# Tuning a minibinder against the RelE toxin

RelE is the toxin of a bacterial toxin–antitoxin pair, also called an addiction module. The target here came from the Terrabacteria group, and its sequence may represent a single domain. The binding site centred on a loop, together with the helix end before it and nearby strands.

Target sequence: MSVTFGKRGCEALLRKHPGLKARVAAAVESQIAHGLFKSKFATTERWEGQPIWECRVNEASAGSVRAAFSVRDGTAAVIYLSPTLQKRAFTAELNRFLRRRP

Starting 80-residue minibinder: MKLKENQILLFFDEDKDAFFIKKASGKIEQVEVPDSFLKKMASGLLNPDKYVDAEFQGRLYRVKRDPEDGSAVFTRLDNQ

This is the structural model for those sequences.
């Protein structure tokens, strides 16, 4: 299983918290190993035709964050990271992010 | 979500770090889920438009993601 991070959605938070990347990768791998039964859809929108899942990740510097990710052909792509924990607010942020041009 | 009598919902509670099932009656029970079951379901349910038929706790179910939130809904296939 390989985990990639989209620069536009992740770089700011990952740069601010050096340990966060490893914690997000481990959390996403764990979700997939458990059949995504621990995850729910982050939004009804799709990423390159795939569902977008979400999970919570804890890290010492960042505290709790939410990660939005998709899964395709043995690869998990983390699309967006945010310290916004309330599900509706996170989904709204994510939908705005998805609609902006890169 | 309102479950039908032949359905159960499998979910994970992050605070308790455990899997639970919810029955149509509303009863919630903690369950152990074998790793082999999770691996089989992972490959089959990455696409929310698909289903996987699987045995869970001695009964045959059709498992499909809820299209609204991605929860796993088990619908009983055997008539026992």
């Amino acid at each position: 299983m390989s985990v990639t991070f989209g620069k536009r959605g992740c770089e700011a938070l990952l740069r601010k918290h050096p340990g966060l990347k490893a914690r997000v990768a481990a959390a996403v791998e764990s979700q997939i190993a458990h059949g995504l039964f621990k995850s729910k859809f982050a939004t009804t929108e799709r990423w390159e035709g795939q569902p977008i899942w979400e999970c919570r990740v804890n890290e010492a510097s960042a505290g709790s964050v939410r990660a939005a990710f998709s899964v395709r052909d043995g690869t998990a792509a983390v699309i967006y990271l945010s310290p916004t924990l309330q599900k509706r607010a996170f989904t709204a942020e994510l939908n705005r992010f998805l609609r902006r041009r890169p | 979500m309102k479950l039908k009598e032949n359905q159960i919902l499998l979910f994970f509670d992050e605070d308790k770090d455990a899997f639970f099932i919810k029955k149509a009656s509303g009863k919630i029970e903690q369950v152990e889920v074998p790793d082999s079951f999770l691996k089989k379901m992972a490959s089959g349910l990455l696409n929310p438009d698909k289903y996987v038929d699987a045995e869970f706790q001695g009964r045959l179910y059709r498992v499909k993601r809820d299209p609204e939130d991605g929860s796993a809904v088990f619908t009983r296939l055997d008539n026992q």

The target's loop ran from G35 to F41, mixing the hydrophobic L36, F37 and F41 with the positive K38 and K40. Target I32 to H34 formed the helix end, while W53, E54, R56, R66 and V71 lay on strands.

Each mutant was compared with its parent, the best design up to that point. All structures and effects described here were computational predictions, judged at the interface rather than measured.

## The binder's sheet and nearby loops

The E14D mutant was predicted to bind about as well as its parent. Binder E14, in a loop, only grazed target R56, and the shorter aspartate kept the negative charge but had no lasting contact. That light touch apparently contributed little, and the swap was not kept.

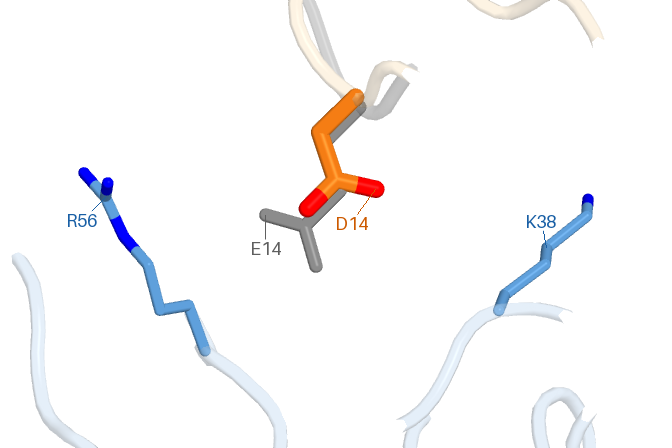
Binder E14D near target K38 and R56, with the old side chain in gray, the new one in orange and target residues in blue. Throughout, dashed lines are the polar contacts of just the one model drawn; the text counts only contacts that most of the models share.

G70K was expected to hurt and was dropped. The glycine, in the binder's sixth strand, lay just against target F41 and W53. With lysine there, the binder could not be placed reliably, perhaps because a long side chain needed room that glycine did not.

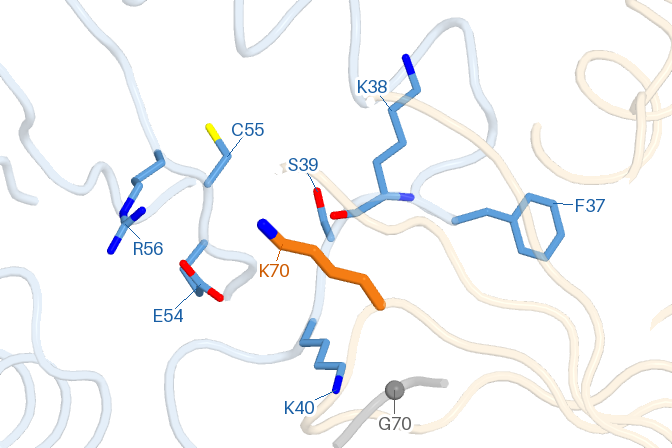
Binder G70K overlaid on the parent's pose, near target F37 to K40 and E54 to R56.

Swapping in arginine with L60R left predicted binding essentially unchanged, so the parent stayed. Neither side chain at this fifth-strand position held a contact with the target, which probably explains why adding a charge mattered so little.

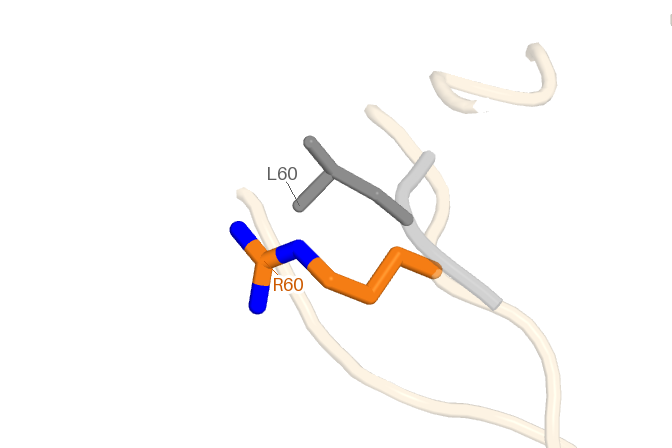
Binder L60R, with no target residue near enough to show.

F19Y was also expected to make little difference and was set aside. Binder F19, on the second strand, rested against target F37 and K38, whereas tyrosine only brushed target H34 and F37. The added hydroxyl seemed tolerable despite the looser packing.

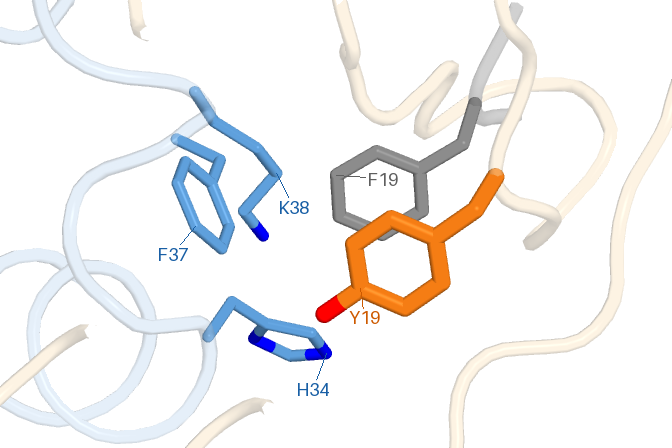
Binder F19Y beside target H34, F37 and K38.

A mutant combining F12Y, E14D and D66T was predicted to bind much like the parent and did not replace it. On the binder's first strand, tyrosine lay against target K38 as phenylalanine had. Binder position 14 traded a faint contact with target R56 for one with K38, and position 66 still skimmed target F41.

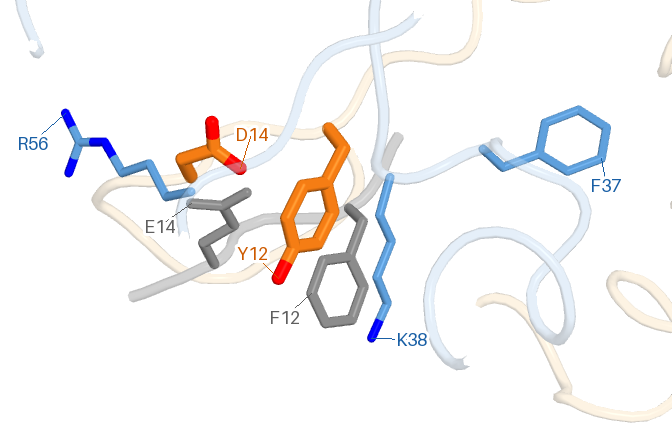
Binder F12Y and E14D with target F37, K38 and R56.

## Along the target's loop

Together, L10Y, P48W and R65L were expected to hurt badly, and they were discarded. In the parent, binder L10 grazed target F37, and binder P48 sat against target F41 and P51. Binder R65, on the fifth strand, hydrogen-bonded to the backbone of target G35 and L36 while leaning on L36 and W53. The mutant had no trustworthy pose, and this comparison alone could not divide the blame.

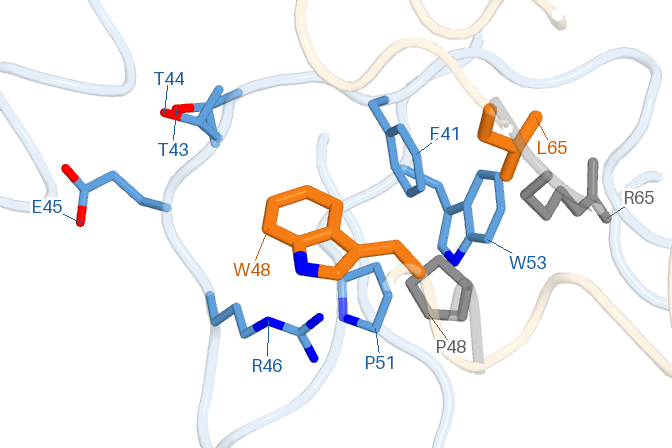
Binder R65L and P48W, with target residues including F41, P51 and W53.

R65A alone was predicted to bind far worse and was likewise rejected. Alanine has neither arginine's guanidinium group, which donates hydrogen bonds to backbone carbonyls, nor the length it offered target L36 and W53. No dependable binding arrangement emerged, suggesting that the arginine anchored the binder to the loop.

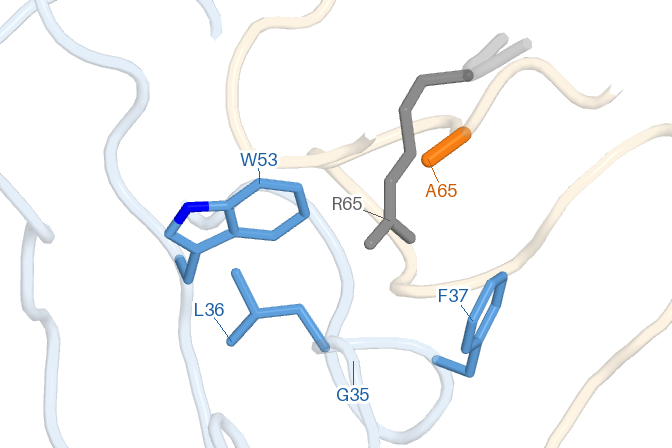
Binder R65A overlaid on the parent's pose, beside target G35, L36, F37 and W53.

With F12K, predicted binding was worse, so phenylalanine stayed. Its ring had rested on target K38, and the mutant's placement was uncertain. An aromatic face suits the hydrocarbon stem of a lysine, whereas a second lysine may have brought repulsion and poorer packing.

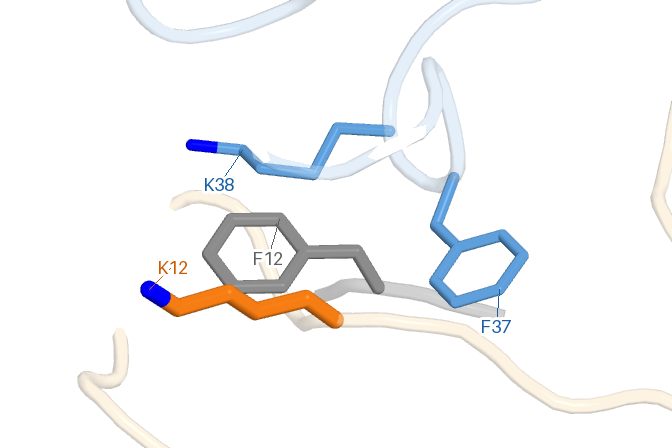
Binder F12K near target F37 and K38.

The combination of F12Y, K64Q and S71N was expected neither to help nor to hurt, and it was not carried forward. Binder Y12 preserved the ring contact with target K38. Binder position 64 still had no stable contact, and N71 touched target K40 as lightly as serine had.

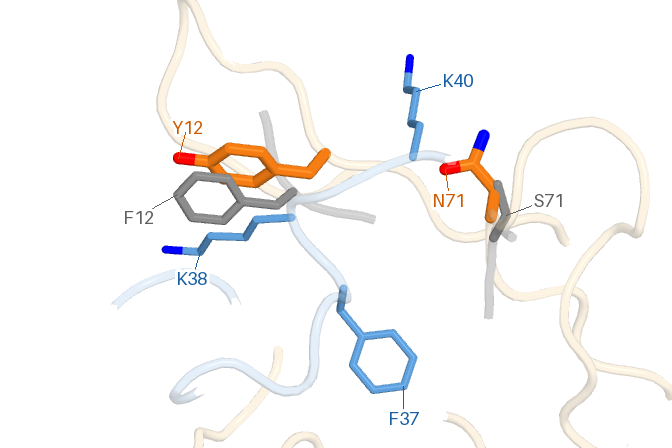
Binder F12Y and S71N with target F37, K38 and K40.

## The binder's helix and its neighbouring strands

The mutant carrying L46I, K64Q and D66S was predicted to bind better and became the parent. In the binder's helix, L46 had packed against target L36, while isoleucine, which branches closer to the backbone, met target V71 instead. Binder Q64 made no lasting contact, and S66 grazed target F41 as aspartate had. A better hydrophobic fit at position 46 was a plausible cause, but none of these swaps was tested alone.

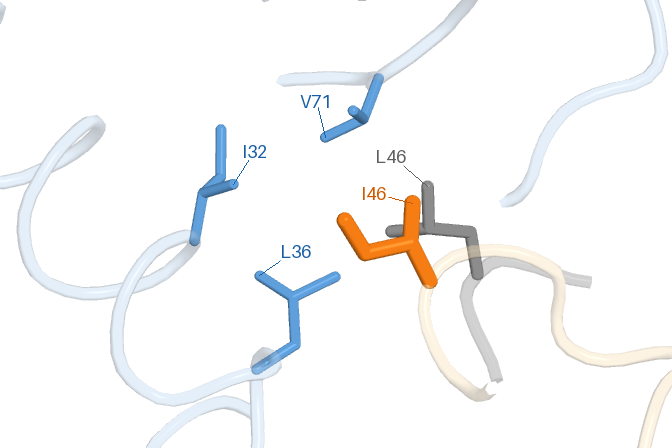
Binder L46I among target I32, L36 and V71.

On this parent, F12Y by itself made no real difference to predicted binding and was left out. Either ring lay against target K38. Set beside the lysine result, this suggested that the aromatic surface mattered and the hydroxyl did not.

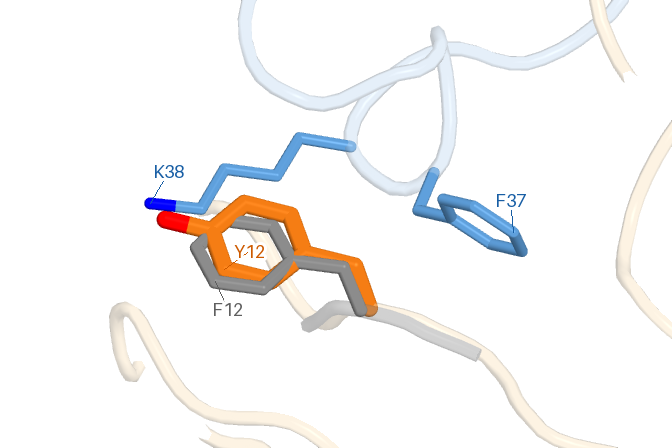
Binder F12Y beside target F37 and K38.

L38M was expected to help, and it joined the parent. Like leucine, the methionine in the binder's helix nestled against target H34 and F37. Next door, the binder's own F37 gained a contact with the target's F37. Methionine's flexible, unbranched chain may have let this cluster settle more snugly.

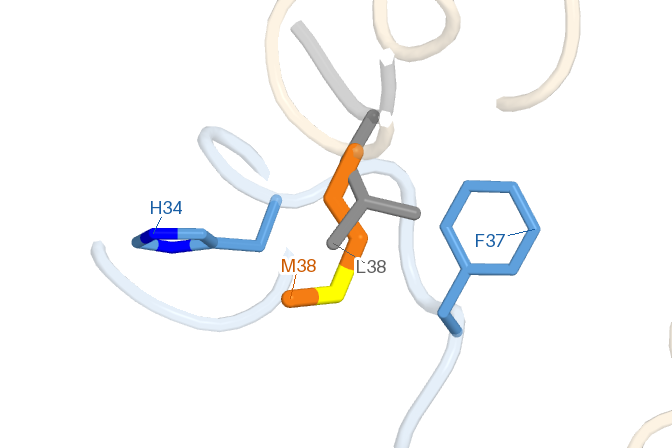
Binder L38M with target H34 and F37.

## The hairpin facing target F41 and W53

D69V was predicted to bind far worse and was dropped. This binder loop residue formed a backbone-to-backbone hydrogen bond with target F41 both before and after the swap, so the contacts did not explain the loss. Aspartate often stabilizes turns, and branched, hydrophobic valine may have suited this one poorly.

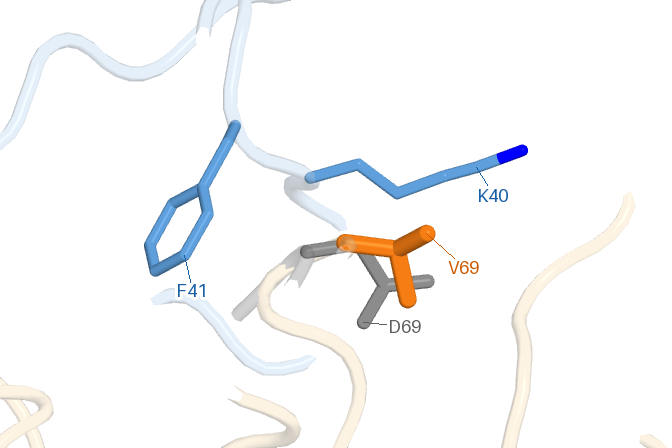
Binder D69V near target K40 and F41.

G70F, too, was expected to hurt greatly and was not kept. The new ring packed against target F41, but binder D69 lost its backbone bond to that residue, and binder F37 parted from target F37. Binder E14 was no longer close to the like-charged target E54, which evidently did not compensate. Since lysine had also fared poorly, position 70 probably needed glycine's small size or backbone freedom.

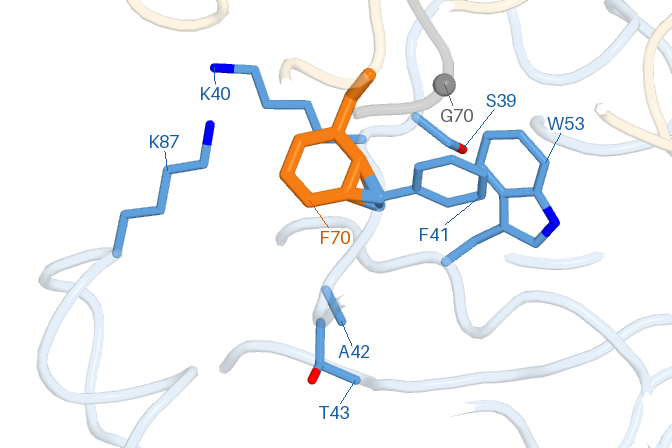
Binder G70F, with target residues including K40, F41 and W53.

For R65L alone, the prediction was far worse binding, and arginine remained. Leucine offered hydrophobic surface but no side-chain hydrogen bonds for the backbone of target G35 and L36, and the binder found no reliable pose. Taken with R65A, this pointed to a need for arginine's reach and polar tip.

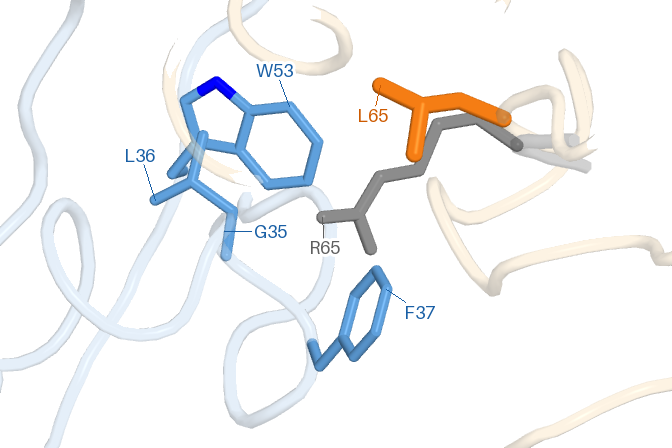
Binder R65L beside target G35, L36, F37 and W53.

## Around the end of the target's helix

A42L was expected to hurt and was passed over. Alanine in the binder's helix lightly touched target I32, A33 and G35, while leucine pressed against I32 and G35. Fuller contact was no benefit here, possibly because the added bulk disturbed how the helix sat.

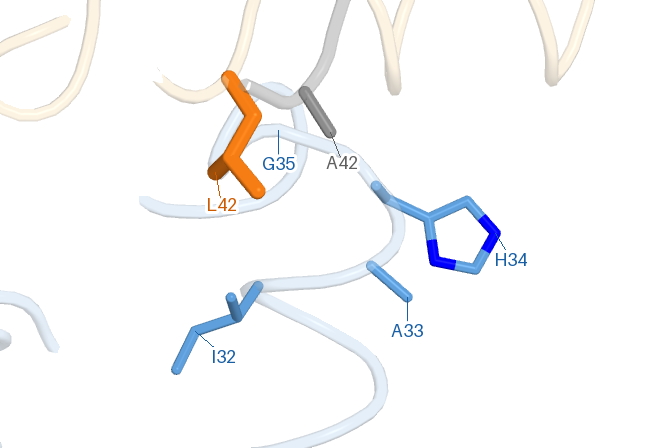
Binder A42L facing target I32, A33, H34 and G35.

Combining F12Y, Q30R and D35E left predicted binding about level, so the parent stood. Binder Y12 kept its place on target K38, and position 30, on the third strand, still had no stable contact. In the helix, binder D35 had only grazed target H34, whereas the longer glutamate packed against it and formed a hydrogen bond. That bond brought no net gain in this combination, perhaps because it competed with water.

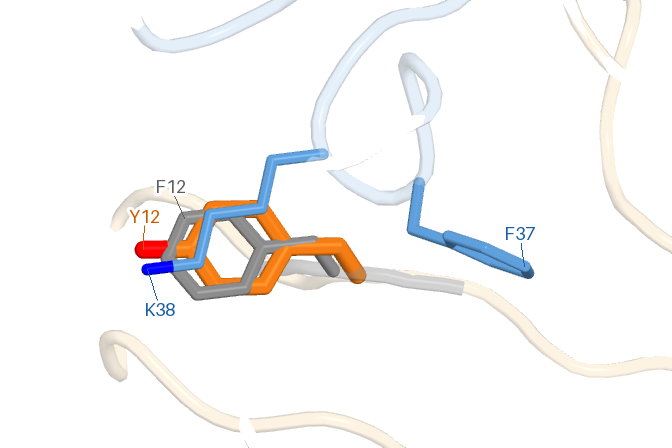
Binder F12Y from the combined mutant, near target F37 and K38.

The S43P mutant was predicted to bind better and took over as parent. Neither serine nor proline at this helix position held a target contact, and binder F37 lost its packing against target F37, so the contacts offered no explanation. Proline restricts the backbone and might have favored a helpful local shape, although it often disrupts helices.

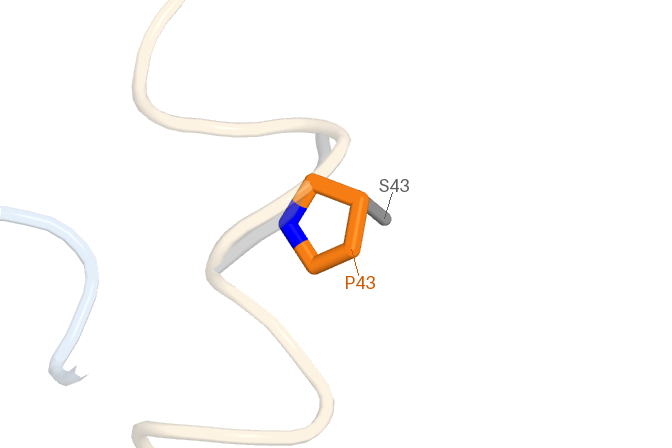
Binder S43P, with no target residue close enough to appear.

F19E, I46Q and A72S together were expected to hurt severely and were rejected. Binder E19 gave up ring packing against target F37 and K38 for a salt bridge to K38. Binder I46, which in this parent lay against target I32, became a glutamine against target L36. On the sixth strand, binder S72 only brushed target F37, where alanine had packed.

Elsewhere, binder F37, A42 and P48 gained contacts with target F37, G35 and F41, respectively. However, binder D35 and K39 lost their packing against target H34, as did binder R65 against target L36. Making a hydrophobic face polar probably cost more than the salt bridge returned, though no single swap could be blamed.

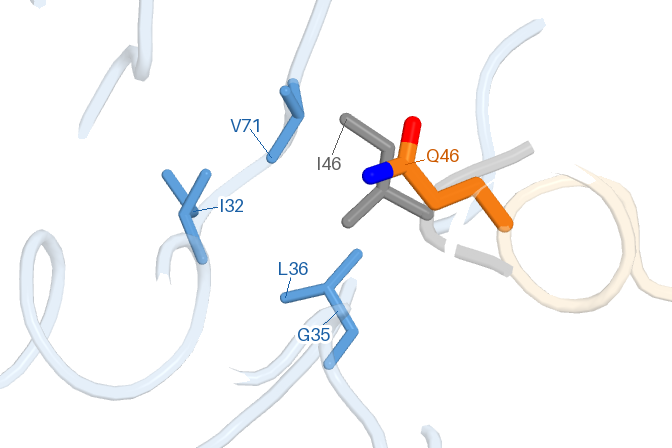
Binder I46Q among target I32, G35, L36 and V71.

## The interface as a whole

The best design carried L38M, S43P, L46I, K64Q and D66S, and it was predicted to bind far better than the start, with a confidently modelled interface.

Final sequence: MKLKENQILLFFDEDKDAFFIKKASGKIEQVEVPDSFMKKMAPGLINPDKYVDAEFQGRLYRVQRSPEDGSAVFTRLDNQ

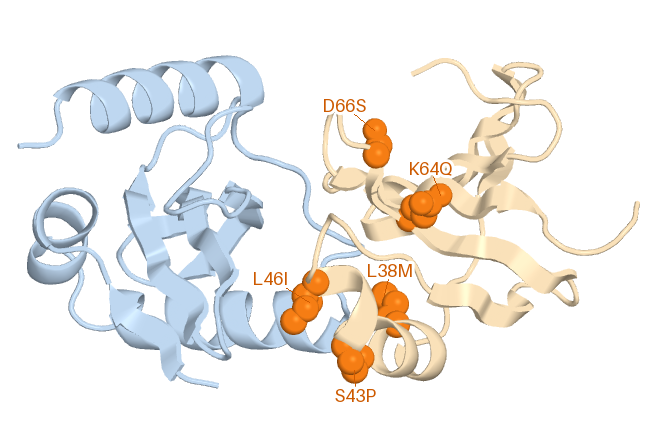
The whole final complex, with the target in pale blue, the binder in pale orange and side chains that differ from the start as orange spheres.

The predictions favored a binder that held the backbone of the target's loop. That meant arginine at binder position 65, bonding to target G35 and L36, and aspartate at binder position 69, whose backbone paired with target F41. They also favored keeping glycine at binder position 70.

Around target F37, the favored surface was hydrophobic, made of binder L10, F19, M38, M41, L45 and A72, with methionine preferred over leucine at 38. Phenylalanine or tyrosine served at binder positions 12 and 19, near target K38. The best design also placed binder I46 against target I32 and had proline at binder position 43. Its acidic E14 formed salt bridges with target R56 and R66, and its D15 with target R56, though the value of those bridges was not isolated.

The predictions argued against replacing binder R65 or D69 with hydrophobic residues, adding bulk at binder positions 42 or 70, setting a lysine opposite target K38, and making binder positions 19, 46 and 72 polar together.